# Fitting a nanobody to a bacterial 3'-5' exonuclease

Our target was a bacterial 3'-5' exonuclease: MFIFFDTETNGLPYNFNAPITEVDNWPRMIQLAWIQADAQQNEISRGNYLIFPENFYIYESVHGITNDKAVKEGHDLLEVLKIFAEVVKGSTVLVAHNISFDDKILGAEFIRKGLPNPMKELNRLCTMETTVDYVAIKSGNRNKFPKLEELHTKIFGQGFEGAHDAMNDVAALARCFWELKKNNIVSLY

We started from this nanobody: QVQLQESGGGLVQAGDSLRLSCAASGRTFGNFAMGWFRQAPGKEREFVAGISWYGDRTHYADFVKGRFTISRDNVKNTVYLQMNSLKPEDTAVYYCAAYDWPDFSDDEDEADYWGQGTQVTVSS

The two are predicted to dock like this:
Amino acid sequence: MFIFFDTETNGLPYNFNAPITEVDNWPRMIQLAWIQADAQQNEISRGNYLIFPENFYIYESVHGITNDKAVKEGHDLLEVLKIFAEVVKGSTVLVAHNISFDDKILGAEFIRKGLPNPMKELNRLCTMETTVDYVAIKSGNRNKFPKLEELHTKIFGQGFEGAHDAMNDVAALARCFWELKKNNIVSLY
Amino acid sequence: QVQLQESGGGLVQAGDSLRLSCAASGRTFGNFAMGWFRQAPGKEREFVAGISWYGDRTHYADFVKGRFTISRDNVKNTVYLQMNSLKPEDTAVYYCAAYDWPDFSDDEDEADYWGQGTQVTVSS
Repeated sequence: MFIFFDTETNGLPYNFNAPITEVDNWPRMIQLAWIQADAQQNEISRGNYLIFPENFYIYESVHGITNDKAVKEGHDLLEVLKIFAEVVKGSTVLVAHNISFDDKILGAEFIRKGLPNPMKELNRLCTMETTVDYVAIKSGNRNKFPKLEELHTKIFGQGFEGAHDAMNDVAALARCFWELKKNNIVSLY
Repeated sequence: QVQLQESGGGLVQAGDSLRLSCAASGRTFGNFAMGWFRQAPGKEREFVAGISWYGDRTHYADFVKGRFTISRDNVKNTVYLQMNSLKPEDTAVYYCAAYDWPDFSDDEDEADYWGQGTQVTVSS
């Protein structure tokens, strides 16, 4: 069972190498999206949750989420975390584009709520780090980390519609992963 | 909402050292890839050095080989360019750049934020 996921946040951590137990280091999650699928690519579940901002204001416009929208439409963080924890049960692999970021963002939110981290024992696959040389976009004499759209273009010859929408990004991530797996570009655990 | 402010420029003699600083405002500095570009009068802006989001990947233009070092301090939200063995050819306005992505590029069009620049003048 595979979980493809993406988060949006109100910012970035001060120190990426800090432990997730230092919760004040980590930004707040403002959106969580996922697709859960089996090994035959059948979708089992999906979620797309805007998160009510607990004691912070959302200034960032890159993700398109305003503070007003999050206040009016956001779900309670604790409830979303419990839903996601149930979805993770029986799953074996977490997949994201730049997973070390999103994994830590979610982990810190679980710690803030005094919940066990359901992702702790899962295998992880980063479509960003594993495809640097496959996508092969040069920056000087090295290959840069590919954006999801750049990876999608490498695989399918074109971008995808609705880029930067969390659910469309997760769906594109899943499509990219299955093709990478089929072509032996990424190794399963 | 990211603001970048360079400092540390000035007039120095060939062979001297100088350290440029770029302070970022806001919470986003610690995870941006950062870079330094420069522009001499009448020339195009050119890449000097870059540092990845995590600070673990760096790259330097060939013309600064072994003389310049990029580093970052995420507690102070500051990136540094240590410039040693300065040459008159290093005379330029130096610009700090930031990327809404964990990695940098030597293509100036990929930078998302720019500072105002700081003048470095190296006399012979």

Every structure and binding outcome here came from prediction, and none was measured.

## CDR3 and the target's basic loop

Let's begin in the nanobody's CDR3, numbering residues sequentially along each chain. The first design changed aspartate 103 to phenylalanine, and it was predicted to impair binding. Asp103 had formed a salt bridge with target Arg142, rested against Lys144 and Phe145, and hydrogen-bonded to the Phe145 backbone. The variant could not be placed reliably on the target, plausibly because a phenyl ring can supply neither polar interaction. The starting design remained our baseline.

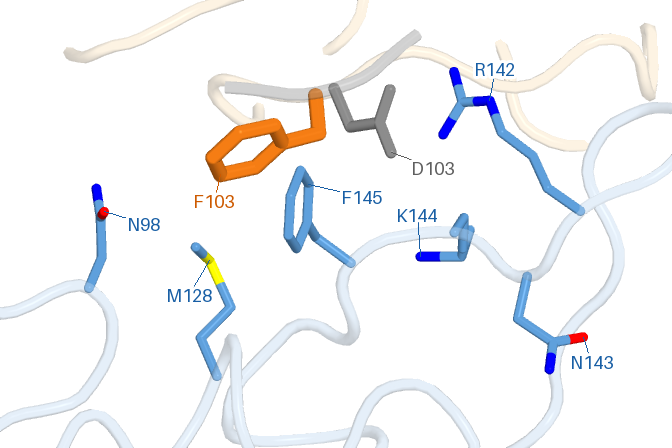
Aspartate 103 to phenylalanine near target Arg142, Lys144 and Phe145, with the old side chain gray, the new one orange and target residues blue. Dashes in these pictures mark polar contacts in a single prediction; the text goes by what most predictions agree on, which may be fewer bonds.

Next came asparagine 31 to serine in CDR1, with serine 105 to aspartate in CDR3. This design was expected to be a stronger binder, and it became the baseline. Ser31 only grazed target Leu12, where Asn31 had packed. But while Ser105 had merely brushed target Ser139, Asp105 made a salt bridge with Lys144. Elsewhere, binder Thr28, Phe29 and His59 gained contacts with target Gly11, Tyr14 and Arg142 respectively, and binder Trp53 left Leu12. The new charge pair was a tempting explanation, though the edits arrived together.

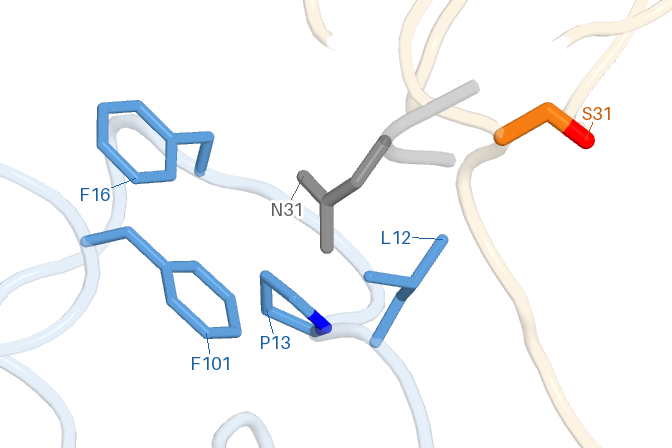
Asparagine 31 to serine, with target Leu12, Pro13, Phe16 and Phe101.

Changing phenylalanine 104 to tryptophan and aspartate 106 to glutamate, both in CDR3, was expected to reduce affinity, so the baseline stood. Both positions kept their backbone hydrogen bonds, 104 to target Arg142 and 106 to target Ser139. Glu106 lay against target Gly140 instead of hydrogen-bonding to its backbone, and binder Trp53 returned to target Leu12. Such modest shifts did not tell us which edit was responsible.

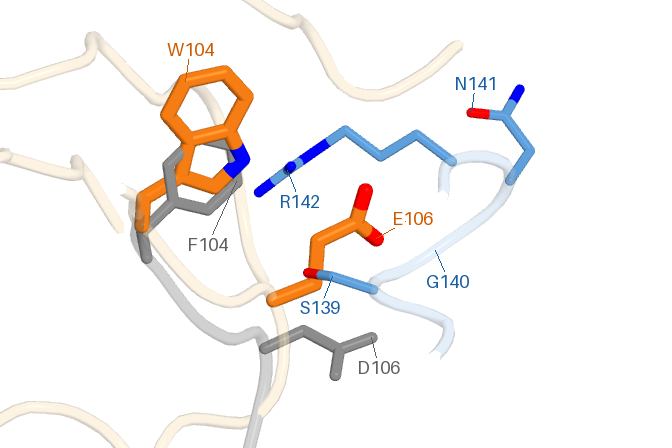
Phenylalanine 104 to tryptophan and aspartate 106 to glutamate, along the target loop from Ser139 to Arg142.

## The aromatic residues of CDR1 and CDR3

The following design paired phenylalanine 29 to valine, in CDR1, with phenylalanine 104 to tryptophan. It was expected to be a far weaker binder and was set aside. In the baseline, Phe29 had leaned on target Tyr14 and Phe104 on target Arg142. With one ring removed and the other enlarged, no dependable bound arrangement emerged, leaving us no new contacts to read.

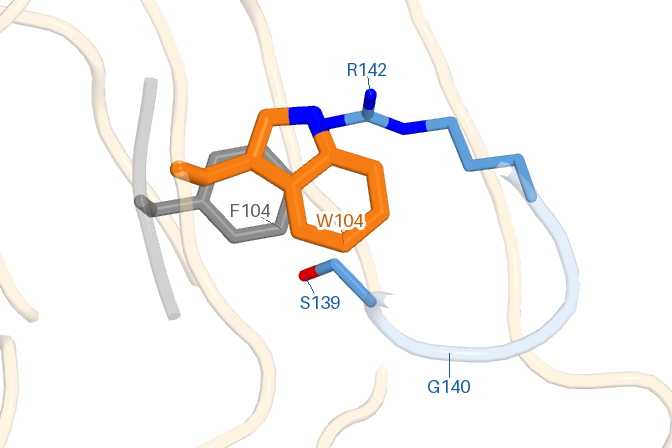
Phenylalanine 104 to tryptophan beside target Ser139, Gly140 and Arg142.

What about phenylalanine 32 to tyrosine, in CDR1, together with aspartate 106 to glutamate? That pair was predicted to improve binding, and both edits were carried forward. Tyr32 kept the old ring's contact with target Leu12 but lost the one with Phe101. Glu106 held on to target Ser139 while giving up the hydrogen bond to Gly140. The contacts did not explain the gain. Still, Glu106 had now appeared in a favorable design, which turned suspicion for the earlier loss toward Trp104.

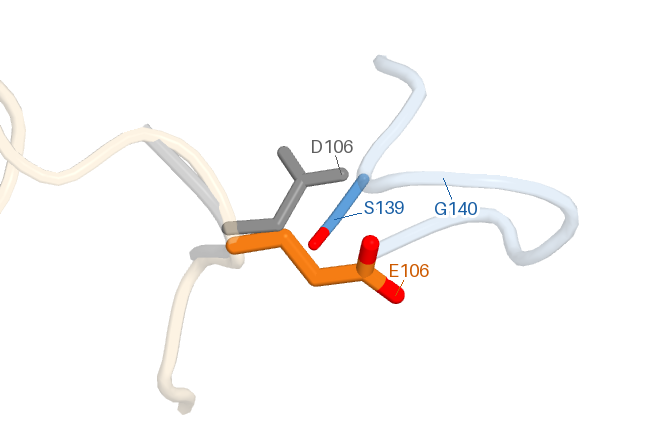
Aspartate 106 to glutamate beside target Ser139 and Gly140.

Then phenylalanine 29 to valine was tried alone. It was expected to enhance affinity and joined the baseline. By this point Phe29 had spread across target Gly11 through Tyr14, as well as Trp26 and Pro27, whereas Val29 only skimmed Leu12 and Tyr14. Meanwhile, binder Tyr54 gained a hydrogen bond to target Asn98, and framework Asn74 met target Asn15. Perhaps the smaller side chain let the rest of the nanobody settle better. Notice that judging position 29 by its own contacts would have misled us.

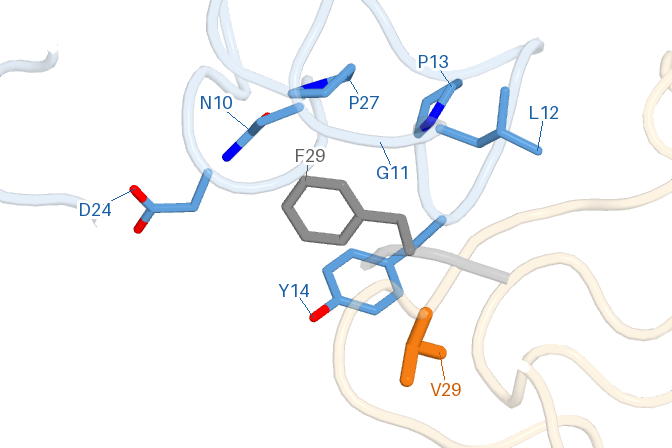
Phenylalanine 29 to valine, with target Asn10 through Tyr14, Asp24 and Pro27.

Arginine 27 to proline in CDR1, combined with phenylalanine 104 to tryptophan, was predicted to impair binding severely, and neither edit was kept. Pro27 sat against target Tyr59 as the arginine had. Trp104 still touched target Arg142, but the backbone hydrogen bond made by Phe104 was gone, and binder His59 also lost contact with Arg142. Every design carrying Trp104 had fared worse, suggesting that the larger ring fitted this loop poorly, although it was never tested alone.

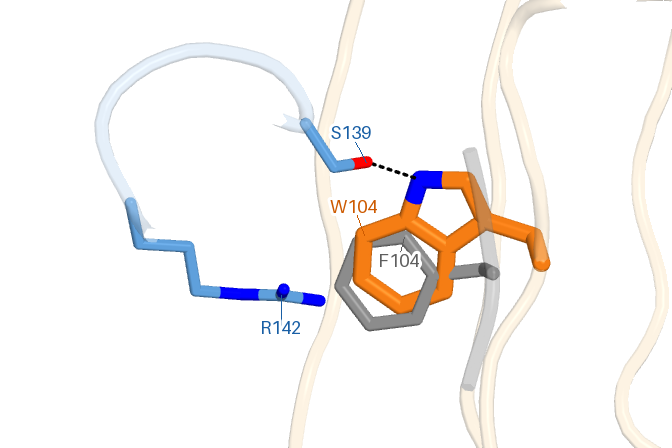
Phenylalanine 104 to tryptophan, with target Ser139 and Arg142.

## The acidic residues of CDR3

A single edit followed, aspartate 103 to glutamate. The result was expected to be a weaker binder, so Asp103 stayed. Glu103 preserved both the salt bridge to target Arg142 and the hydrogen bond to the Phe145 backbone. The losses appeared in CDR2, where Tyr54 no longer hydrogen-bonded to target Asn98, nor Arg57 to the backbone of target Asn143. The charge was unchanged, so making room for the extra methylene may have shifted the neighboring loop.

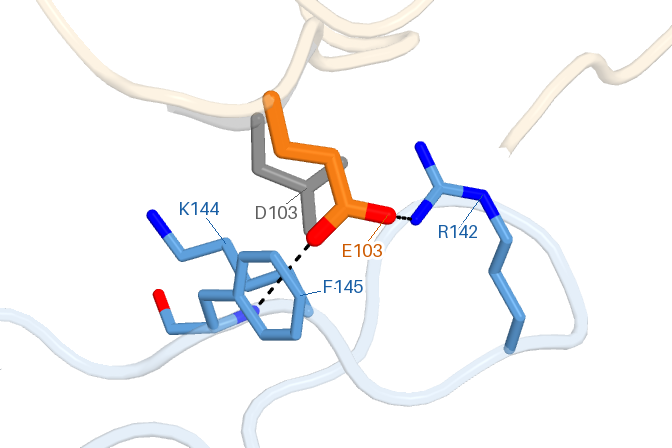
Aspartate 103 to glutamate among target Arg142, Lys144 and Phe145.

With arginine 27 to proline and aspartate 100 to asparagine, predicted binding was essentially unchanged, and we kept the baseline. Pro27 again took over the arginine's contact with target Tyr59. In CDR3, Asp100 had lacked a consistent partner, and Asn100 only just reached target Val62. Neither original charge seemed essential, and the tolerance of proline here further implicated Trp104 in the earlier pairing.

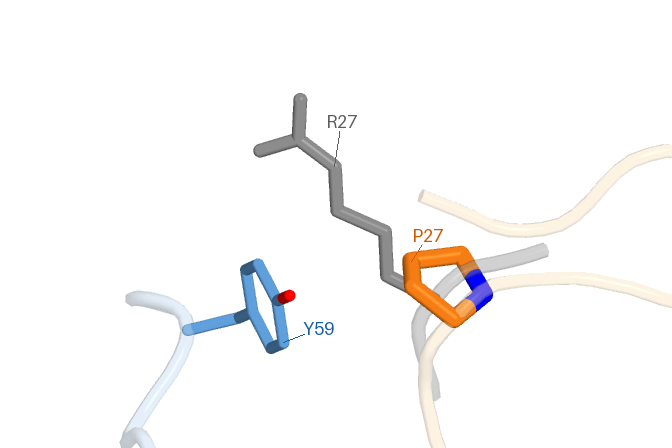
Arginine 27 to proline beside target Tyr59.

Further along CDR3, aspartate 105 to glycine with glutamate 106 to proline was expected to reduce affinity sharply, and the design was dropped. Asp105 had been hydrogen-bonding to target Ser139 and pairing with Lys144, while the Glu106 backbone bonded to Ser139. The variant had no trustworthy placement. These edits removed negative charge facing a basic loop and also set a flexible glycine beside a proline, which has no backbone NH. Either effect could have mattered.

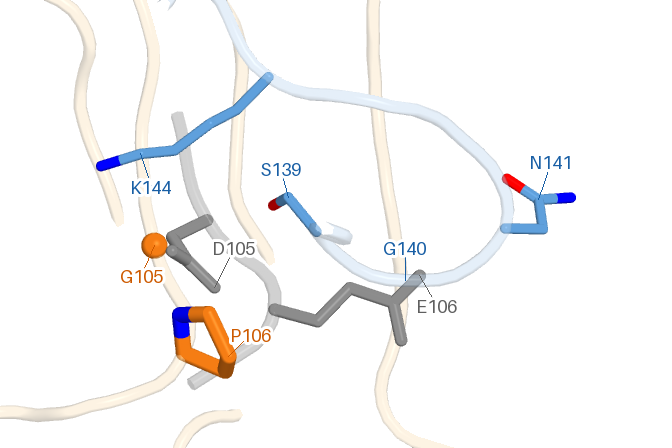
Aspartate 105 to glycine and glutamate 106 to proline, with target Ser139, Gly140, Asn141 and Lys144.

Valine 29 to methionine came with aspartate 103 to valine, and this design was expected to be a much weaker binder. The baseline held. Val29 had only brushed target Leu12 and Tyr14, whereas Asp103 had tied into Arg142 and Phe145. How the variant would sit was unresolved. Losing the carboxylate was the likelier cause, given the result with phenylalanine at 103, but methionine may have contributed.

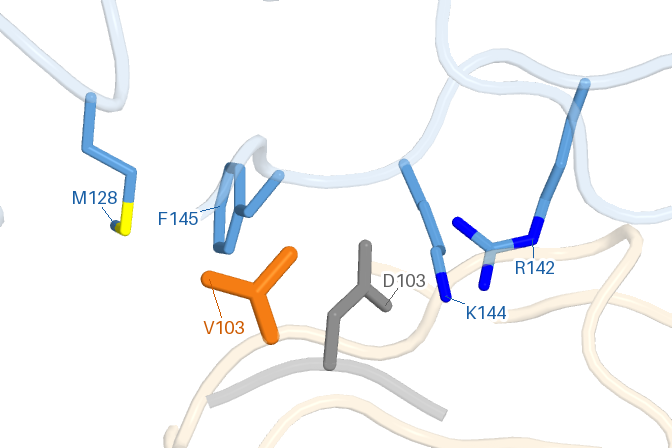
Aspartate 103 to valine, laid onto the earlier design's pose, with target Met128, Arg142, Lys144 and Phe145.

## CDR2 and its neighbors

Now consider glycine 30 to leucine in CDR1, with tyrosine 54 to leucine in CDR2. Together they were predicted to improve binding, giving us a new baseline. Gly30 had hardly reached target Leu12 and Pro13, but Leu30 packed against Tyr14. Leu54 retained the tyrosine's contact with target Phe16 and its backbone hydrogen bond to Asn17, while surrendering its interactions with Asn98, Ser100 and Phe101.

The surroundings changed too. Binder Tyr32 gained target Phe16, and binder Trp53 traded target Leu12 for Asn98. Binder Arg27 left target Tyr59, and binder Ser31 lost a backbone hydrogen bond with target Pro13. Hydrophobic packing on the target's aromatic rings may have outweighed the lost hydrogen bonds, though neither leucine could be credited alone.

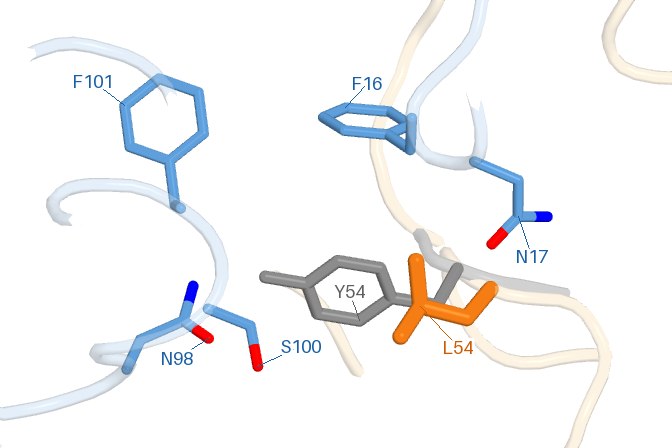
Tyrosine 54 to leucine, with target Phe16, Asn17, Asn98, Ser100 and Phe101.

Changing tryptophan 53 to alanine and aspartate 105 to serine was predicted to impair binding greatly, and both edits were discarded. In CDR2, Trp53 had spanned target Phe16 and Asn98, in loops, and Ser100 and Phe101, in a helix. Asp105 had engaged target Ser139 and Lys144. No convincing complex emerged for the variant, presumably because a methyl group could not fill the indole's space and serine could not replace the charge.

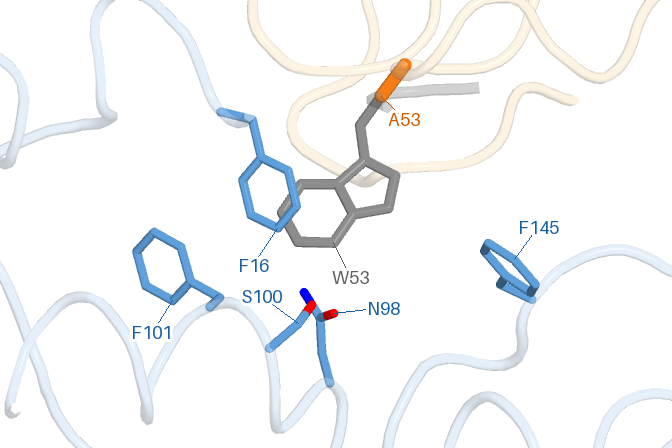
Tryptophan 53 to alanine among target Phe16, Asn98, Ser100, Phe101 and Phe145.

The next design carried valine 29 to isoleucine and, in CDR2, arginine 57 to asparagine. The pair was expected to reduce affinity substantially and was not adopted. Ile29 rested on target Tyr14, just as Val29 did in this baseline. You might have welcomed the removal of Arg57, since it sat near the like charge of target Arg142. But it also hydrogen-bonded to the target's Asn143 backbone and lay against Phe145, and Asn57 managed only a faint touch on Phe145. The arginine's reach was probably worth more than any repulsion cost.

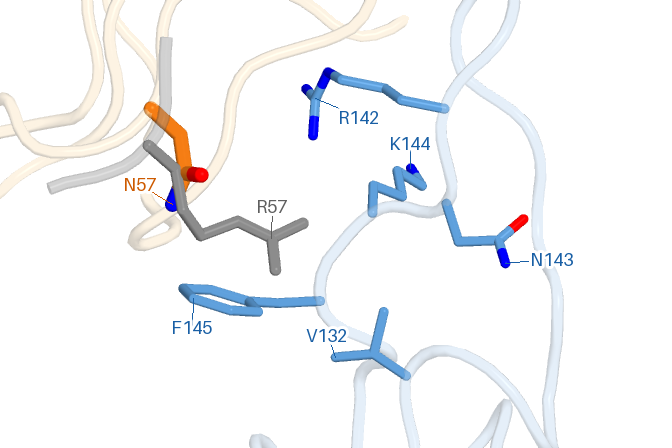
Arginine 57 to asparagine, with target Val132 and Arg142 through Phe145.

## Around target Ser139, Lys144 and Tyr14

Back in CDR3, aspartate 105 to serine with glutamate 110 to aspartate was predicted to impair binding, leaving the baseline in place. Ser105 lost the salt bridge to target Lys144 and the hydrogen bond to Ser139, making only glancing contact with Ser139 and Arg142. Asp110 lost the glutamate's light touch on Lys144, and binder Val29 came away from target Tyr14. Because Glu110 had been so peripheral, this strengthened the case for aspartate at 105.

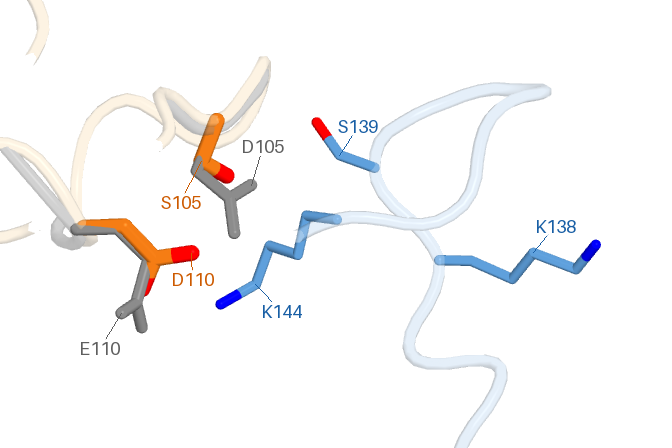
Aspartate 105 to serine and glutamate 110 to aspartate, with target Lys138, Ser139 and Lys144.

Leucine 30 to alanine, together with glutamate 106 to aspartate, gave what was expected to be a far weaker binder, and the baseline stayed. Leu30 had pressed on target Tyr14, and Glu106 had held Ser139 through packing and a backbone hydrogen bond. The variant's position on the target was uncertain. Since earlier baselines had tolerated both glycine at 30 and aspartate at 106, lost packing alone hardly explained so large a drop. These positions may have mattered more after the intervening edits.

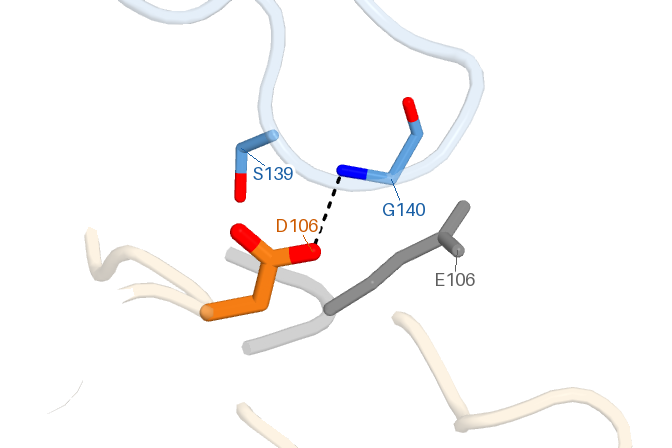
Glutamate 106 to aspartate beside target Ser139 and Gly140.

## The whole interface

The best design overall was the one that introduced Leu30 and Leu54: QVQLQESGGGLVQAGDSLRLSCAASGRTVLSYAMGWFRQAPGKEREFVAGISWLGDRTHYADFVKGRFTISRDNVKNTVYLQMNSLKPEDTAVYYCAAYDWPDFDEDEDEADYWGQGTQVTVSS

It also carried Val29, Ser31, Tyr32, Asp105 and Glu106 from earlier edits. It was expected to be a far stronger binder than the starting nanobody, although its interface was predicted with only moderate confidence.

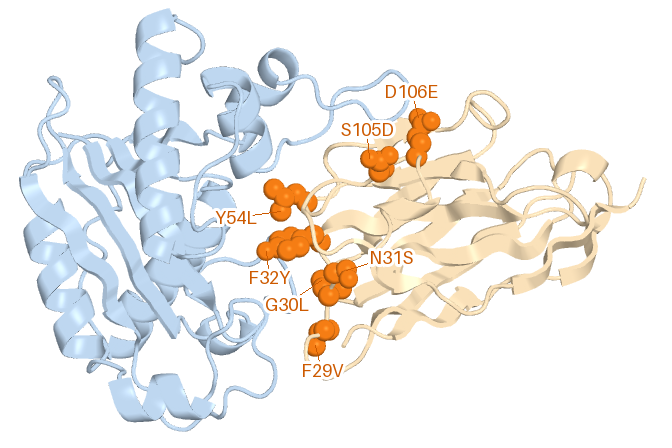
The final complex, with the target pale blue, the binder pale orange and the side chains that differ from the start as orange spheres.

So what did this target want? Along its basic loop, the predictions favored an acidic CDR3, with Asp103 facing target Arg142 and Asp105 facing target Lys144. Binder Phe104 and Glu106 added backbone hydrogen bonds, and the long Arg57 reached target Asn143 and Phe145. Binder Trp101 and Pro102 covered target Met128 and Phe145, though no edit tested them.

Around target Leu12, Tyr14, Phe16 and Phe101, the predictions favored hydrophobic side chains on the binder: valine over phenylalanine at 29, leucines at 30 and 54, and aromatic rings at 32 and 53. Most of these preferences were inferred from paired edits.

The predictions argued against a hydrophobic or longer side chain at binder position 103. They also disfavored designs that put tryptophan at 104, removed the charge at 105, placed proline at 106, or shortened Leu30, Trp53 or Arg57.